# Minibinder variants against an archaeal RNase III domain-containing protein

Target sequence: MESDFEKSVREFLARSPFCFRGLDQVQLALFCEALTHDSFSNEAADMDPPRKVPSYERLEFLGDAVLEFLVCEHVYKDTDISEGPMTDYKQDKVANHMLSQRLIEKGIDLDSIMRVGHGHIKGGKKSIEENMRADCFEALVAAIYLSYGLDEARRVVREIVL

Starting binder sequence: HMTYAERRAAVKQALFNQYKGDYRAKAMRLLEQLDAELPPDMDPGARRRALQQVLSEKYDELMAQVNARLDELMG

Predicted starting complex, target first:
């Protein structure tokens, strides 16, 4: 029986631009991990009995690399920019502030779906910082890559970032 | 005023940022190579686990280096 969080994750991923439906249990676990901040996992570990809940740090590590590759690929393939300005263009596209702004512009509401600990809840509402939103997105890129391959990761990155 | 724990966390983040680029590049190269070499009819779960193992190994190596250096600097 799926939790309310798992059902919410399926609904979120079914929407544009992701359009992923019919996730198996392994894929769902990856996306749930991607949408879990370590503050939530730390609280779960402090429960009685303790719960081990993966958070997005490992996925973020991979997603940062995949995203950088996909942005560099885009610059090389679709622009005439030399190496120096290419590095600047890449950094502008993957900076935490820029990723966060792109998500907001595209109407992708990570804040409503992310699991966070109580230290990130103020007045009953989540307080999601730019770095958290960007890190979560990078983790999502990794979950897409692991679940569907590089072509699907490219599709999503082009729609949201590029 | 930062506490010791806050300073240690800040140093850990700085070390992570310093080292992560090399480990990410290695991981991506290995994942691309493995992804190309794995049989196209491989069980999807087994394929995912193989790719995730490369990620886990490189992340663990990165964190081992970060933690070792952090202990040197701060004990």
């Amino acid at each position: 029986m799926e939790s309310d969080f798992e059902k919410s994750v399926r609904e979120f991923l079914a929407r544009s631009p992701f359009c992923f439906r019919g996730l198996d249990q392994v894929q769902l676990a990856l996306f749930c991990e991607a949408l879990t901040h370590d503050s939530f996992s730390n609280e779960a570990a402090d429960m009685d009995p303790p719960r081990k809940v993966p958070s997005y740090e490992r996925l973020e590590f991979l997603g940062d690399a995949v995203l950088e590759f996909l942005v560099c690929e885009h610059v090389y393939k679709d622009t005439d920019i030399s190496e120096g300005p290419m590095t600047d263009y890449k950094q502008d596209k993957v900076a935490n502030h820029m990723l966060s702004q792109r998500l907001i512009e595209k109407g992708i509401d990570l804040d409503s779906i992310m699991r966070v600990g109580h230290g990130h809840i103020k007045g009953g509402k989540k307080s999601i910082e730019e770095n958290m939103r960007a890190d979560c997105f990078e983790a999502l890129v990794a979950a897409i890559y692991l679940s569907y391959g590089l072509d699907e990761a490219r599709r999503v990155v082009r729609e949201i970032v590029l | 005023h930062m506490t010791y724990a806050e300073r240690r966390a800040a140093v850990k983040q700085a070390l992570f940022n310093q080292y992560k680029g090399d480990y990410r590049a290695k991981a991506m190269r290995l994942l691309e190579q493995l992804d190309a070499e794995l049989p196209p009819d491989m069980d999807p779960g087994a394929r995912r686990r193989a790719l995730q193992q490369v990620l886990s190994e490189k992340y663990d190596e990165l964190m081992a280096q970060v933690n070792a250096r952090l202990d040197e600097l701060m004990g």

All structures and effects on binding described here were predicted computationally, not measured.

## Lysine 20 to arginine, leucine 55 to glutamate

The first variant changed binder lysine 20 to arginine and leucine 55 to glutamate. Lys20 had only grazed target Phe61 and Asp64, while Leu55 lay against Arg58, Phe61 and Leu62. Predicted affinity was lower than for the starting design, which remained the current lead.

The variant could not be placed reliably on the target. A charge beside Phe61 and Leu62 was probably costly, though neither mutation was tested alone.

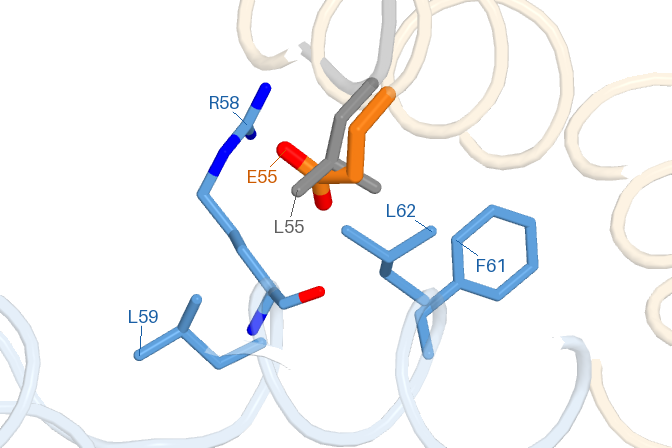
Binder leucine 55 to glutamate, with the old side chain in gray, the new one in orange and target Arg58, Leu59, Phe61 and Leu62 in blue. Dashes in these pictures mark polar contacts in a single prediction; some don't hold up in repeat predictions, and the text doesn't count them.

## Glutamine 52 to alanine

Glutamine 52, in the binder's second helix, rested on target Leu146. Mutating it to alanine left the predicted stability of the complex about the same, and the mutation was not kept.

Ala52 hardly reached Leu146. Binder Arg48 exchanged target Leu30 for Gln27 and Ser147, binder Leu55 gained target Leu59, and binder Asp35 lost its hydrogen bond to target Tyr145. The glutamine appeared dispensable.

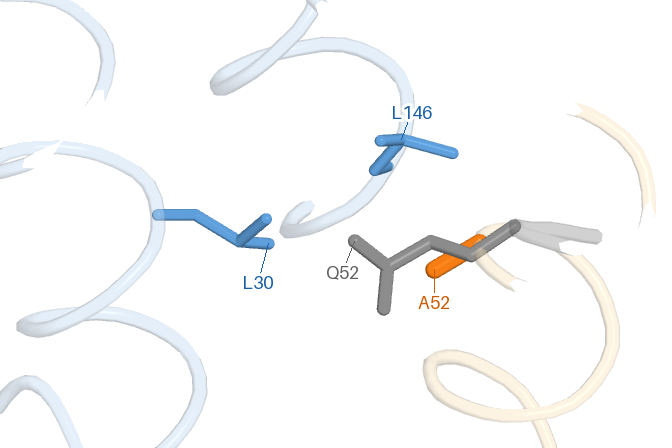
Binder glutamine 52 to alanine, beside target Leu30 and Leu146.

## Arginine 24 to leucine, glutamine 52 to leucine

This variant changed binder arginine 24 to leucine and glutamine 52 to leucine. From the first helix, Arg24 lay across target Phe61, Asp64 and Ala65 and formed a salt bridge with Asp64; Gln52 met target Leu146. The expected affinity trailed that of the current lead.

No dependable binding arrangement emerged. Leaving Asp64 without its polar partner was a plausible cause, but the two effects could not be separated.

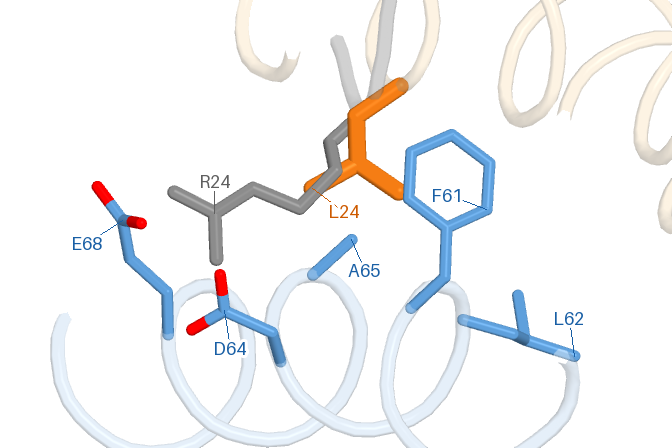
Binder arginine 24 to leucine, near target Phe61, Asp64 and Ala65.

## Arginine 24 to phenylalanine

Binder arginine 24 to phenylalanine put an aromatic ring in place of the group that paired with target Asp64. The variant was predicted to bind worse and was dropped.

Its position on the target was uncertain. The ring could offer Asp64 no hydrogen bond, and any packing with target Phe61 apparently failed to compensate.

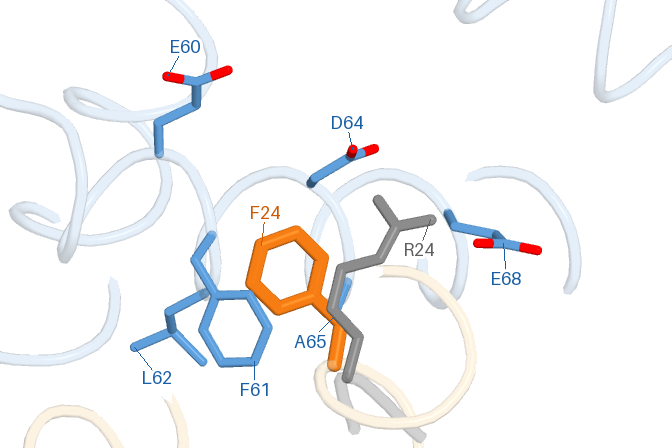
Binder arginine 24 to phenylalanine, overlaid on the earlier design's pose near target Phe61, Asp64 and Ala65.

## Arginine 24 to lysine, tyrosine 59 to serine

Binder arginine 24 to lysine, opposite target Asp64, was combined with tyrosine 59 to serine. Tyr59, in the second helix, had covered target Glu57, Arg58 and Phe61. Computed affinity was lower than that of the current lead.

The new contacts could not be assigned with confidence. Lysine preserved the charge with less reach, while serine removed a broad packing surface; either could have been responsible.

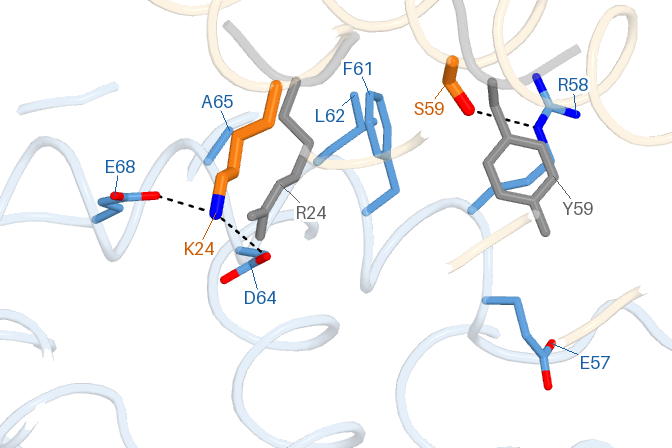
Binder arginine 24 to lysine and tyrosine 59 to serine, with target Glu57, Arg58, Phe61 and Asp64.

## Tyrosine 23 to tryptophan

Tyrosine 23, in the binder's first helix, leaned on target Phe61. Mutating it to tryptophan was predicted to destabilize the complex relative to the current lead.

The variant had no reliable placement. Both residues are aromatic, so the larger ring may have fitted poorly beside Phe61, which several other binder side chains already touched.

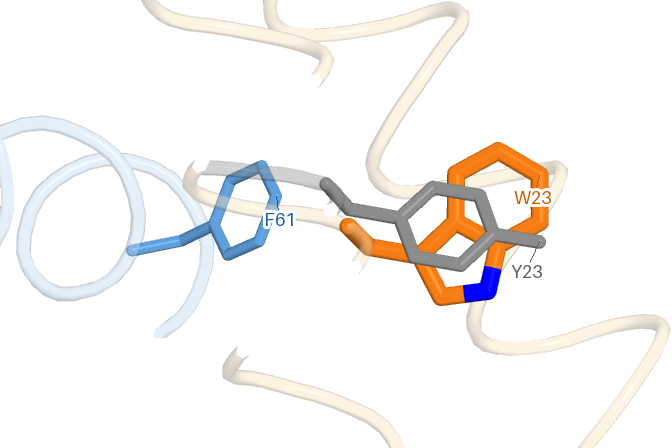
Binder tyrosine 23 to tryptophan, beside target Phe61.

## Arginine 24 to valine

Binder arginine 24 to valine shortened the side chain spanning target Phe61, Asp64 and Ala65. The modelled affinity fell short of the current lead's.

The binding geometry was unresolved. Like leucine and phenylalanine, valine could not hydrogen bond to Asp64, and its low helix propensity may have added to the cost.

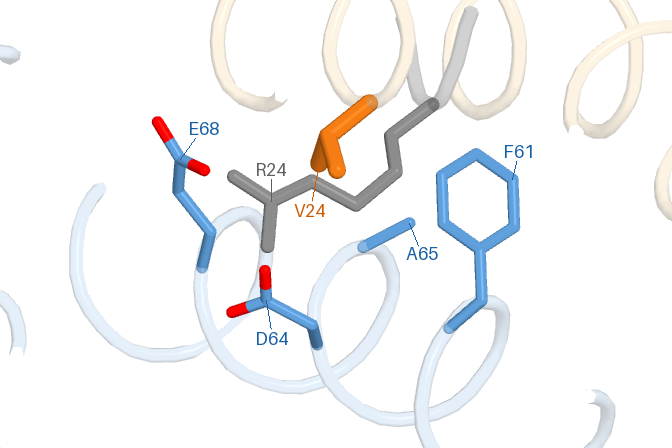
Binder arginine 24 to valine, with target Phe61, Asp64, Ala65 and Glu68.

## Tyrosine 59 to leucine

Binder tyrosine 59 to leucine exchanged the ring over target Glu57, Arg58 and Phe61 for an aliphatic side chain. With weaker predicted binding than the current lead, the variant was set aside.

No trustworthy pose was obtained. This single mutation suggested that hydrophobicity alone was insufficient here, and that tyrosine's reach or flat face mattered.

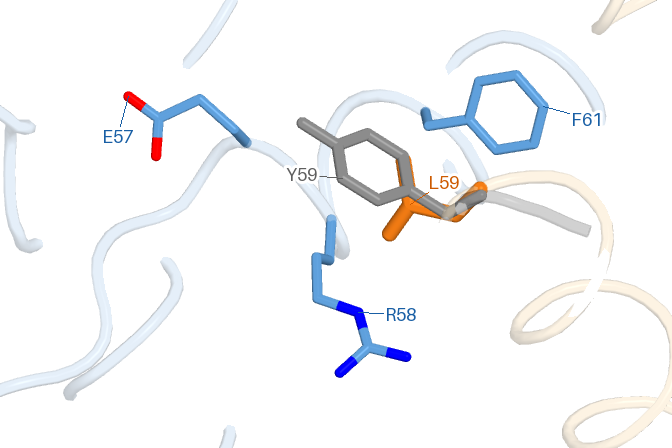
Binder tyrosine 59 to leucine, with target Glu57, Arg58 and Phe61.

## Arginine 48 to isoleucine

Arginine 48, in the binder's second helix, touched target Val26 and Leu30 without forming a salt bridge. With it mutated to isoleucine, predicted affinity was far higher, and the variant became the current lead.

Ile48 sat against target Val26 and Ser147. Binder Arg49 and Leu51 gained contacts with target Val26 and Leu146, respectively, while binder Asp35 lost its bond to target Tyr145 and binder Gln52 left Leu146. A compact hydrocarbon probably suited this largely nonpolar patch better than a long, charged side chain.

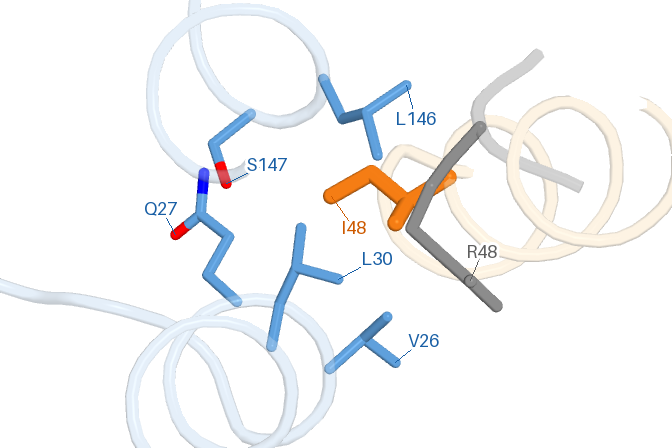
Binder arginine 48 to isoleucine, among target Val26, Gln27, Leu30, Leu146 and Ser147.

## Glycine 45 to methionine, glutamine 52 to valine

Along the same binder helix, glycine 45 to methionine was paired with glutamine 52 to valine. Gly45 scarcely reached target Asp24 and Val26, and Gln52 now rested on target Leu30. The pair was predicted to stabilize the complex greatly, and both mutations joined Ile48 in the current lead.

Met45 lay against Asp24 and Val26, and Val52 kept the Leu30 contact. Packing receded between binder Arg24 and target Asp64, and between binder Leu51 and target Leu146. Methionine may have filled empty space and valine better matched a nonpolar neighbor, but their separate contributions were unknown.

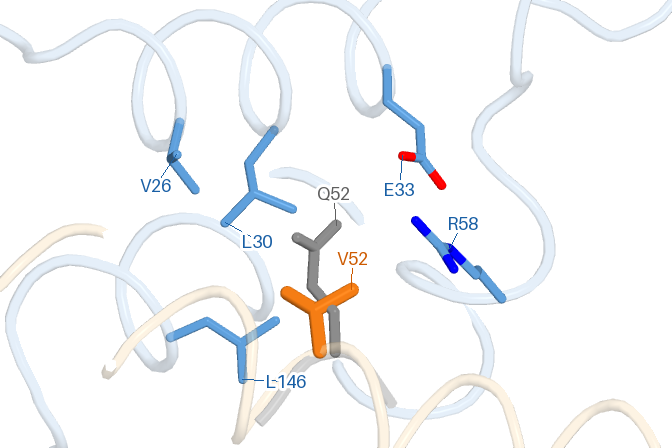
Binder glutamine 52 to valine, near target Val26, Leu30 and Leu146.

## Leucine 51 to alanine

Binder leucine 51 to alanine trimmed a second-helix residue that only brushed target Leu146. The predicted affinity trailed that of the current lead.

Ala51 still brushed Leu146, but binder Ile48 lost contact with target Ser147. The direct contacts explained little; leucine may have helped position its neighbors.

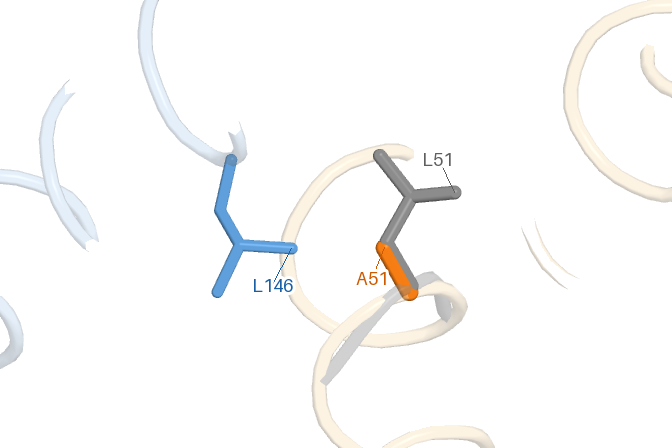
Binder leucine 51 to alanine, beside target Leu146.

## Arginine 49 to glutamine

Binder arginine 49 to glutamine removed the charge from a side chain lying on target Val26. Predicted binding showed no real gain or loss, so Arg49 stayed.

Gln49 also lay on Val26, suggesting that this contact did not depend on charge.

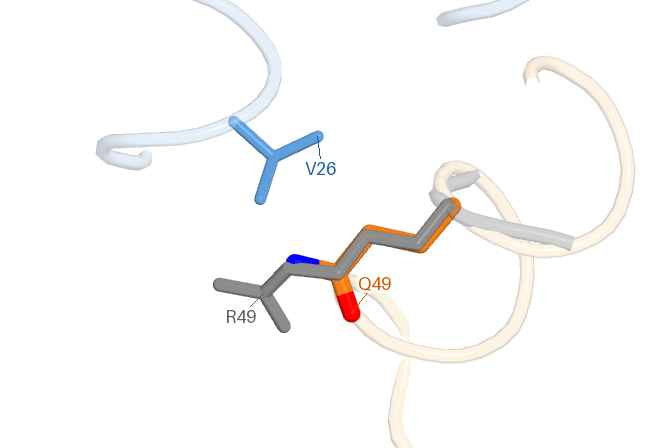
Binder arginine 49 to glutamine, beside target Val26.

## Serine 56 to tyrosine, leucine 62 to tryptophan

This variant changed serine 56 to tyrosine and leucine 62 to tryptophan in the binder's second helix. The serine had hydrogen bonded to target Arg58, and the leucine had touched target Phe61. Computed affinity was far lower than the current lead's.

Tyr56 rested on Arg58 and hydrogen bonded to target Glu33, while Trp62 stayed on Phe61. Binder Arg24 regained packing with target Asp64, but binder Leu55 lost Arg58. The larger rings may have disturbed the fit despite the added contacts, though neither could be blamed individually.

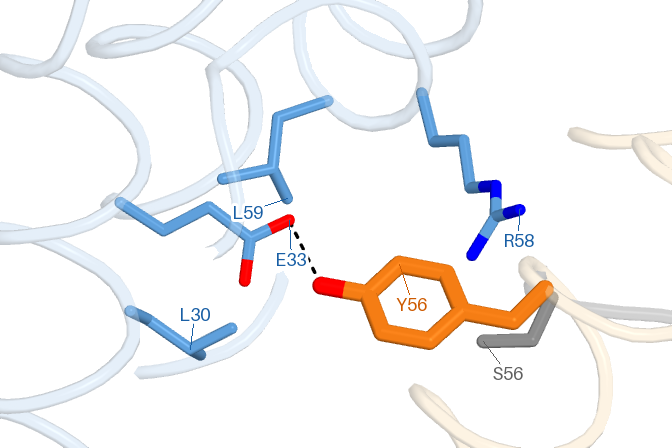
Binder serine 56 to tyrosine, with target Leu30, Glu33, Arg58 and Leu59.

## Methionine 45 to phenylalanine

Binder methionine 45 spanned target Asp24, a loop residue, and Val26. Mutating it to phenylalanine strongly destabilized the modelled complex.

Phe45 retained Val26 but lost Asp24. A flexible chain probably followed this surface more closely than a rigid ring could.

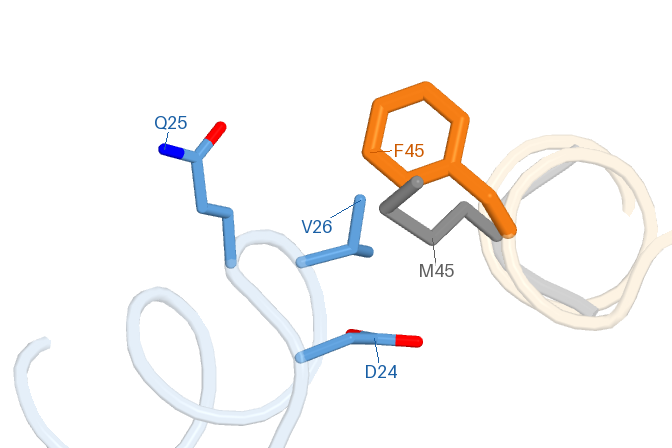
Binder methionine 45 to phenylalanine, with target Asp24, Gln25 and Val26.

## Isoleucine 48 to tryptophan

Binder isoleucine 48 to tryptophan enlarged a residue then nestled among target Val26, Gln27 and Ser147. The expected affinity fell far below that of the current lead.

The variant could not be positioned confidently. Together with the arginine result, this suggested a site with limited room, best suited to a compact side chain.

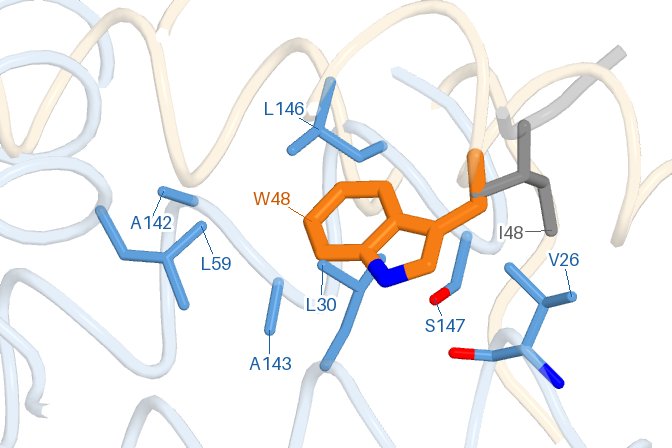
Binder isoleucine 48 to tryptophan, overlaid on the earlier design's pose near target Val26, Leu30, Leu146 and Ser147.

## Lysine 20 to tyrosine, arginine 24 to glycine

Binder lysine 20 to tyrosine accompanied arginine 24 to glycine. In the current lead, both original residues formed salt bridges with target Asp64, and Arg24 also paired with target Glu68 and touched Phe61 and Ala65. The variant was predicted to bind far worse and was dropped.

No reliable pose emerged. Losing both partners of the acidic patch was a likely cause, and glycine may also have loosened the helix.

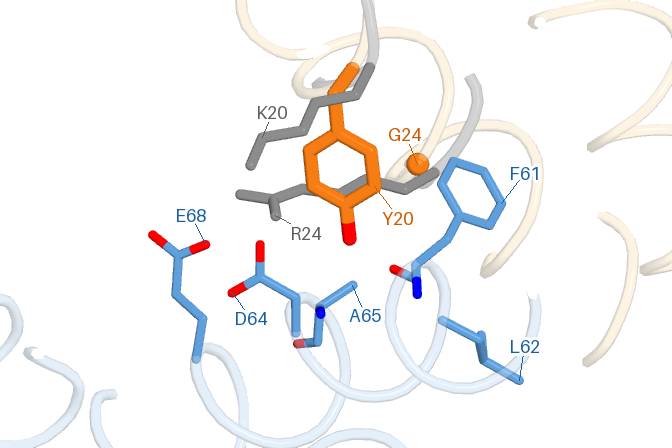
Binder lysine 20 to tyrosine and arginine 24 to glycine, overlaid on the earlier design's pose near target Phe61, Asp64 and Glu68.

## Tyrosine 59 to glutamine

Binder tyrosine 59 to glutamine substituted a flexible amide for the ring on target Glu57, Arg58 and Phe61. Predicted affinity was much lower than the current lead's.

The contacts were again uncertain. With both leucine and glutamine falling short, the aromatic ring seemed to be the important feature.

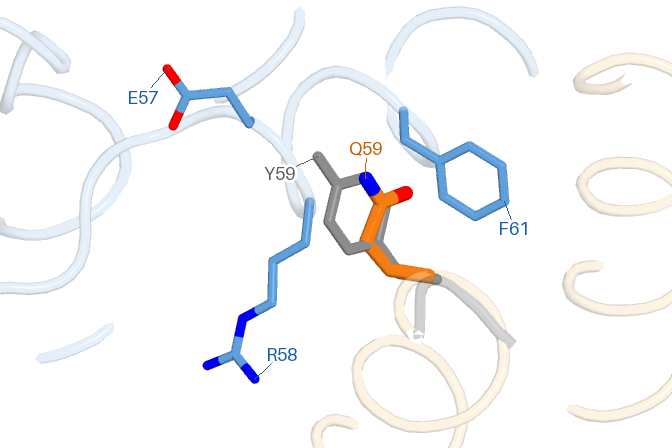
Binder tyrosine 59 to glutamine, overlaid on the earlier design's pose with target Glu57, Arg58 and Phe61.

## Arginine 24 to glutamine

Binder arginine 24 to glutamine neutralized the residue that paired with target Asp64 and Glu68 and rested on Phe61 and Ala65. The mutation was predicted to stabilize the complex and was carried into the current lead.

Gln24 still packed against Phe61 and Ala65, and it hydrogen bonded to Asp64 and the Phe61 backbone. Elsewhere, binder Ile48 lost target Ser147. Well-placed hydrogen bonds apparently mattered more than charge, at least with binder Lys20 still pairing with Asp64. This fitted the poor results for nonpolar replacements, although leucine, phenylalanine and valine were tried on the starting design, and lysine was never tested alone.

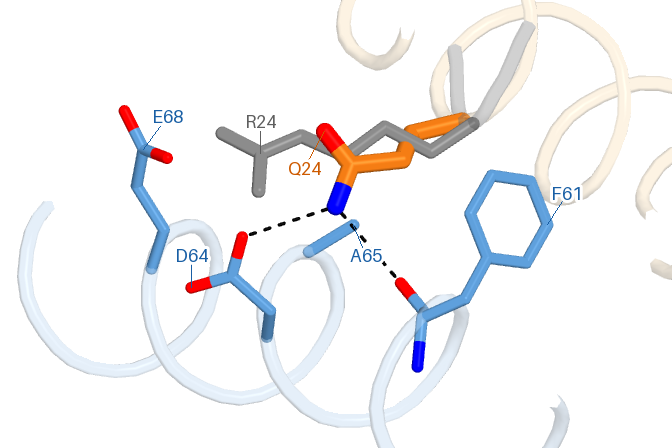
Binder arginine 24 to glutamine, with target Phe61, Asp64, Ala65 and Glu68.

## Leucine 51 to valine

Binder leucine 51 to valine altered the residue that grazed target Leu146. The computed affinity trailed the current lead's by a wide margin.

The variant had no dependable placement, and so slight a contact could not explain the loss. As with alanine, support for neighboring residues may have weakened, and valine is also less favorable in a helix.

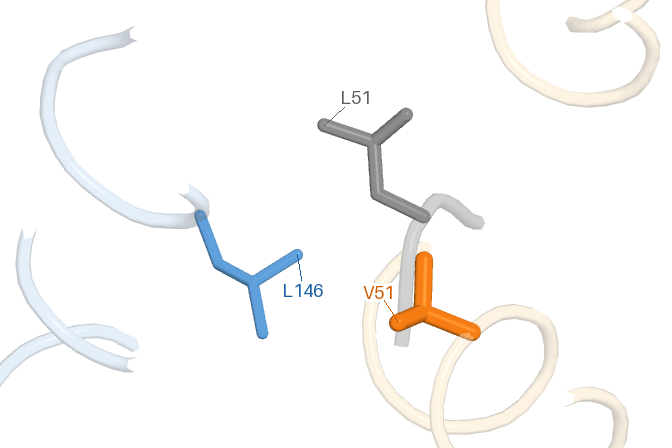
Binder leucine 51 to valine, beside target Leu146.

## The final design and what the predictions favor

The best design combined arginine 24 to glutamine, glycine 45 to methionine, arginine 48 to isoleucine and glutamine 52 to valine. It was predicted to bind far better than the start, with a confidently modelled interface.

Final binder sequence: HMTYAERRAAVKQALFNQYKGDYQAKAMRLLEQLDAELPPDMDPMARIRALVQVLSEKYDELMAQVNARLDELMG

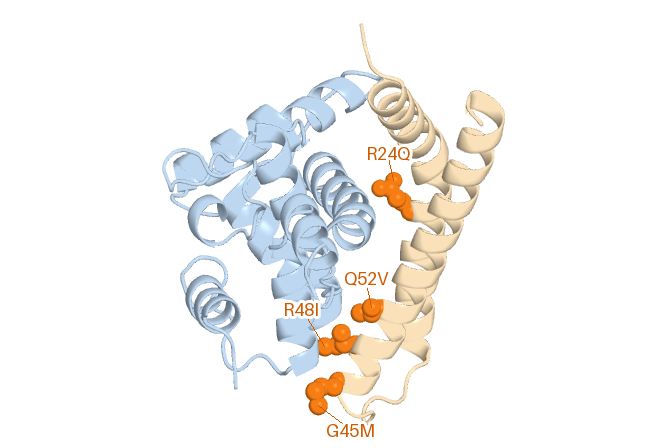
The final complex, with the target in pale blue, the binder in pale orange and side chains that differ from the start as orange spheres.

Around target Val26 and Leu30, the predictions favored nonpolar binder residues of moderate size: compact Ile48, and flexible Met45 together with Val52. Around target Phe61, they favored retaining the binder cluster of Tyr23, Leu55, Tyr59 and Leu62, with repeated support for the ring at 59. Target Asp64 was best served by polar partners, binder Gln24 and Lys20, while binder Ser56 supplied a hydrogen bond to target Arg58.

The predictions disfavored larger rings at binder positions 23, 45 and 48, nonpolar residues at 24, and smaller replacements for Tyr59 or Leu51. Glutamate at 55 and bulky aromatics at 56 and 62 also fared poorly, though only in paired mutations. Positions 49 and 52 appeared the most tolerant, accepting glutamine and alanine, respectively, with little predicted change.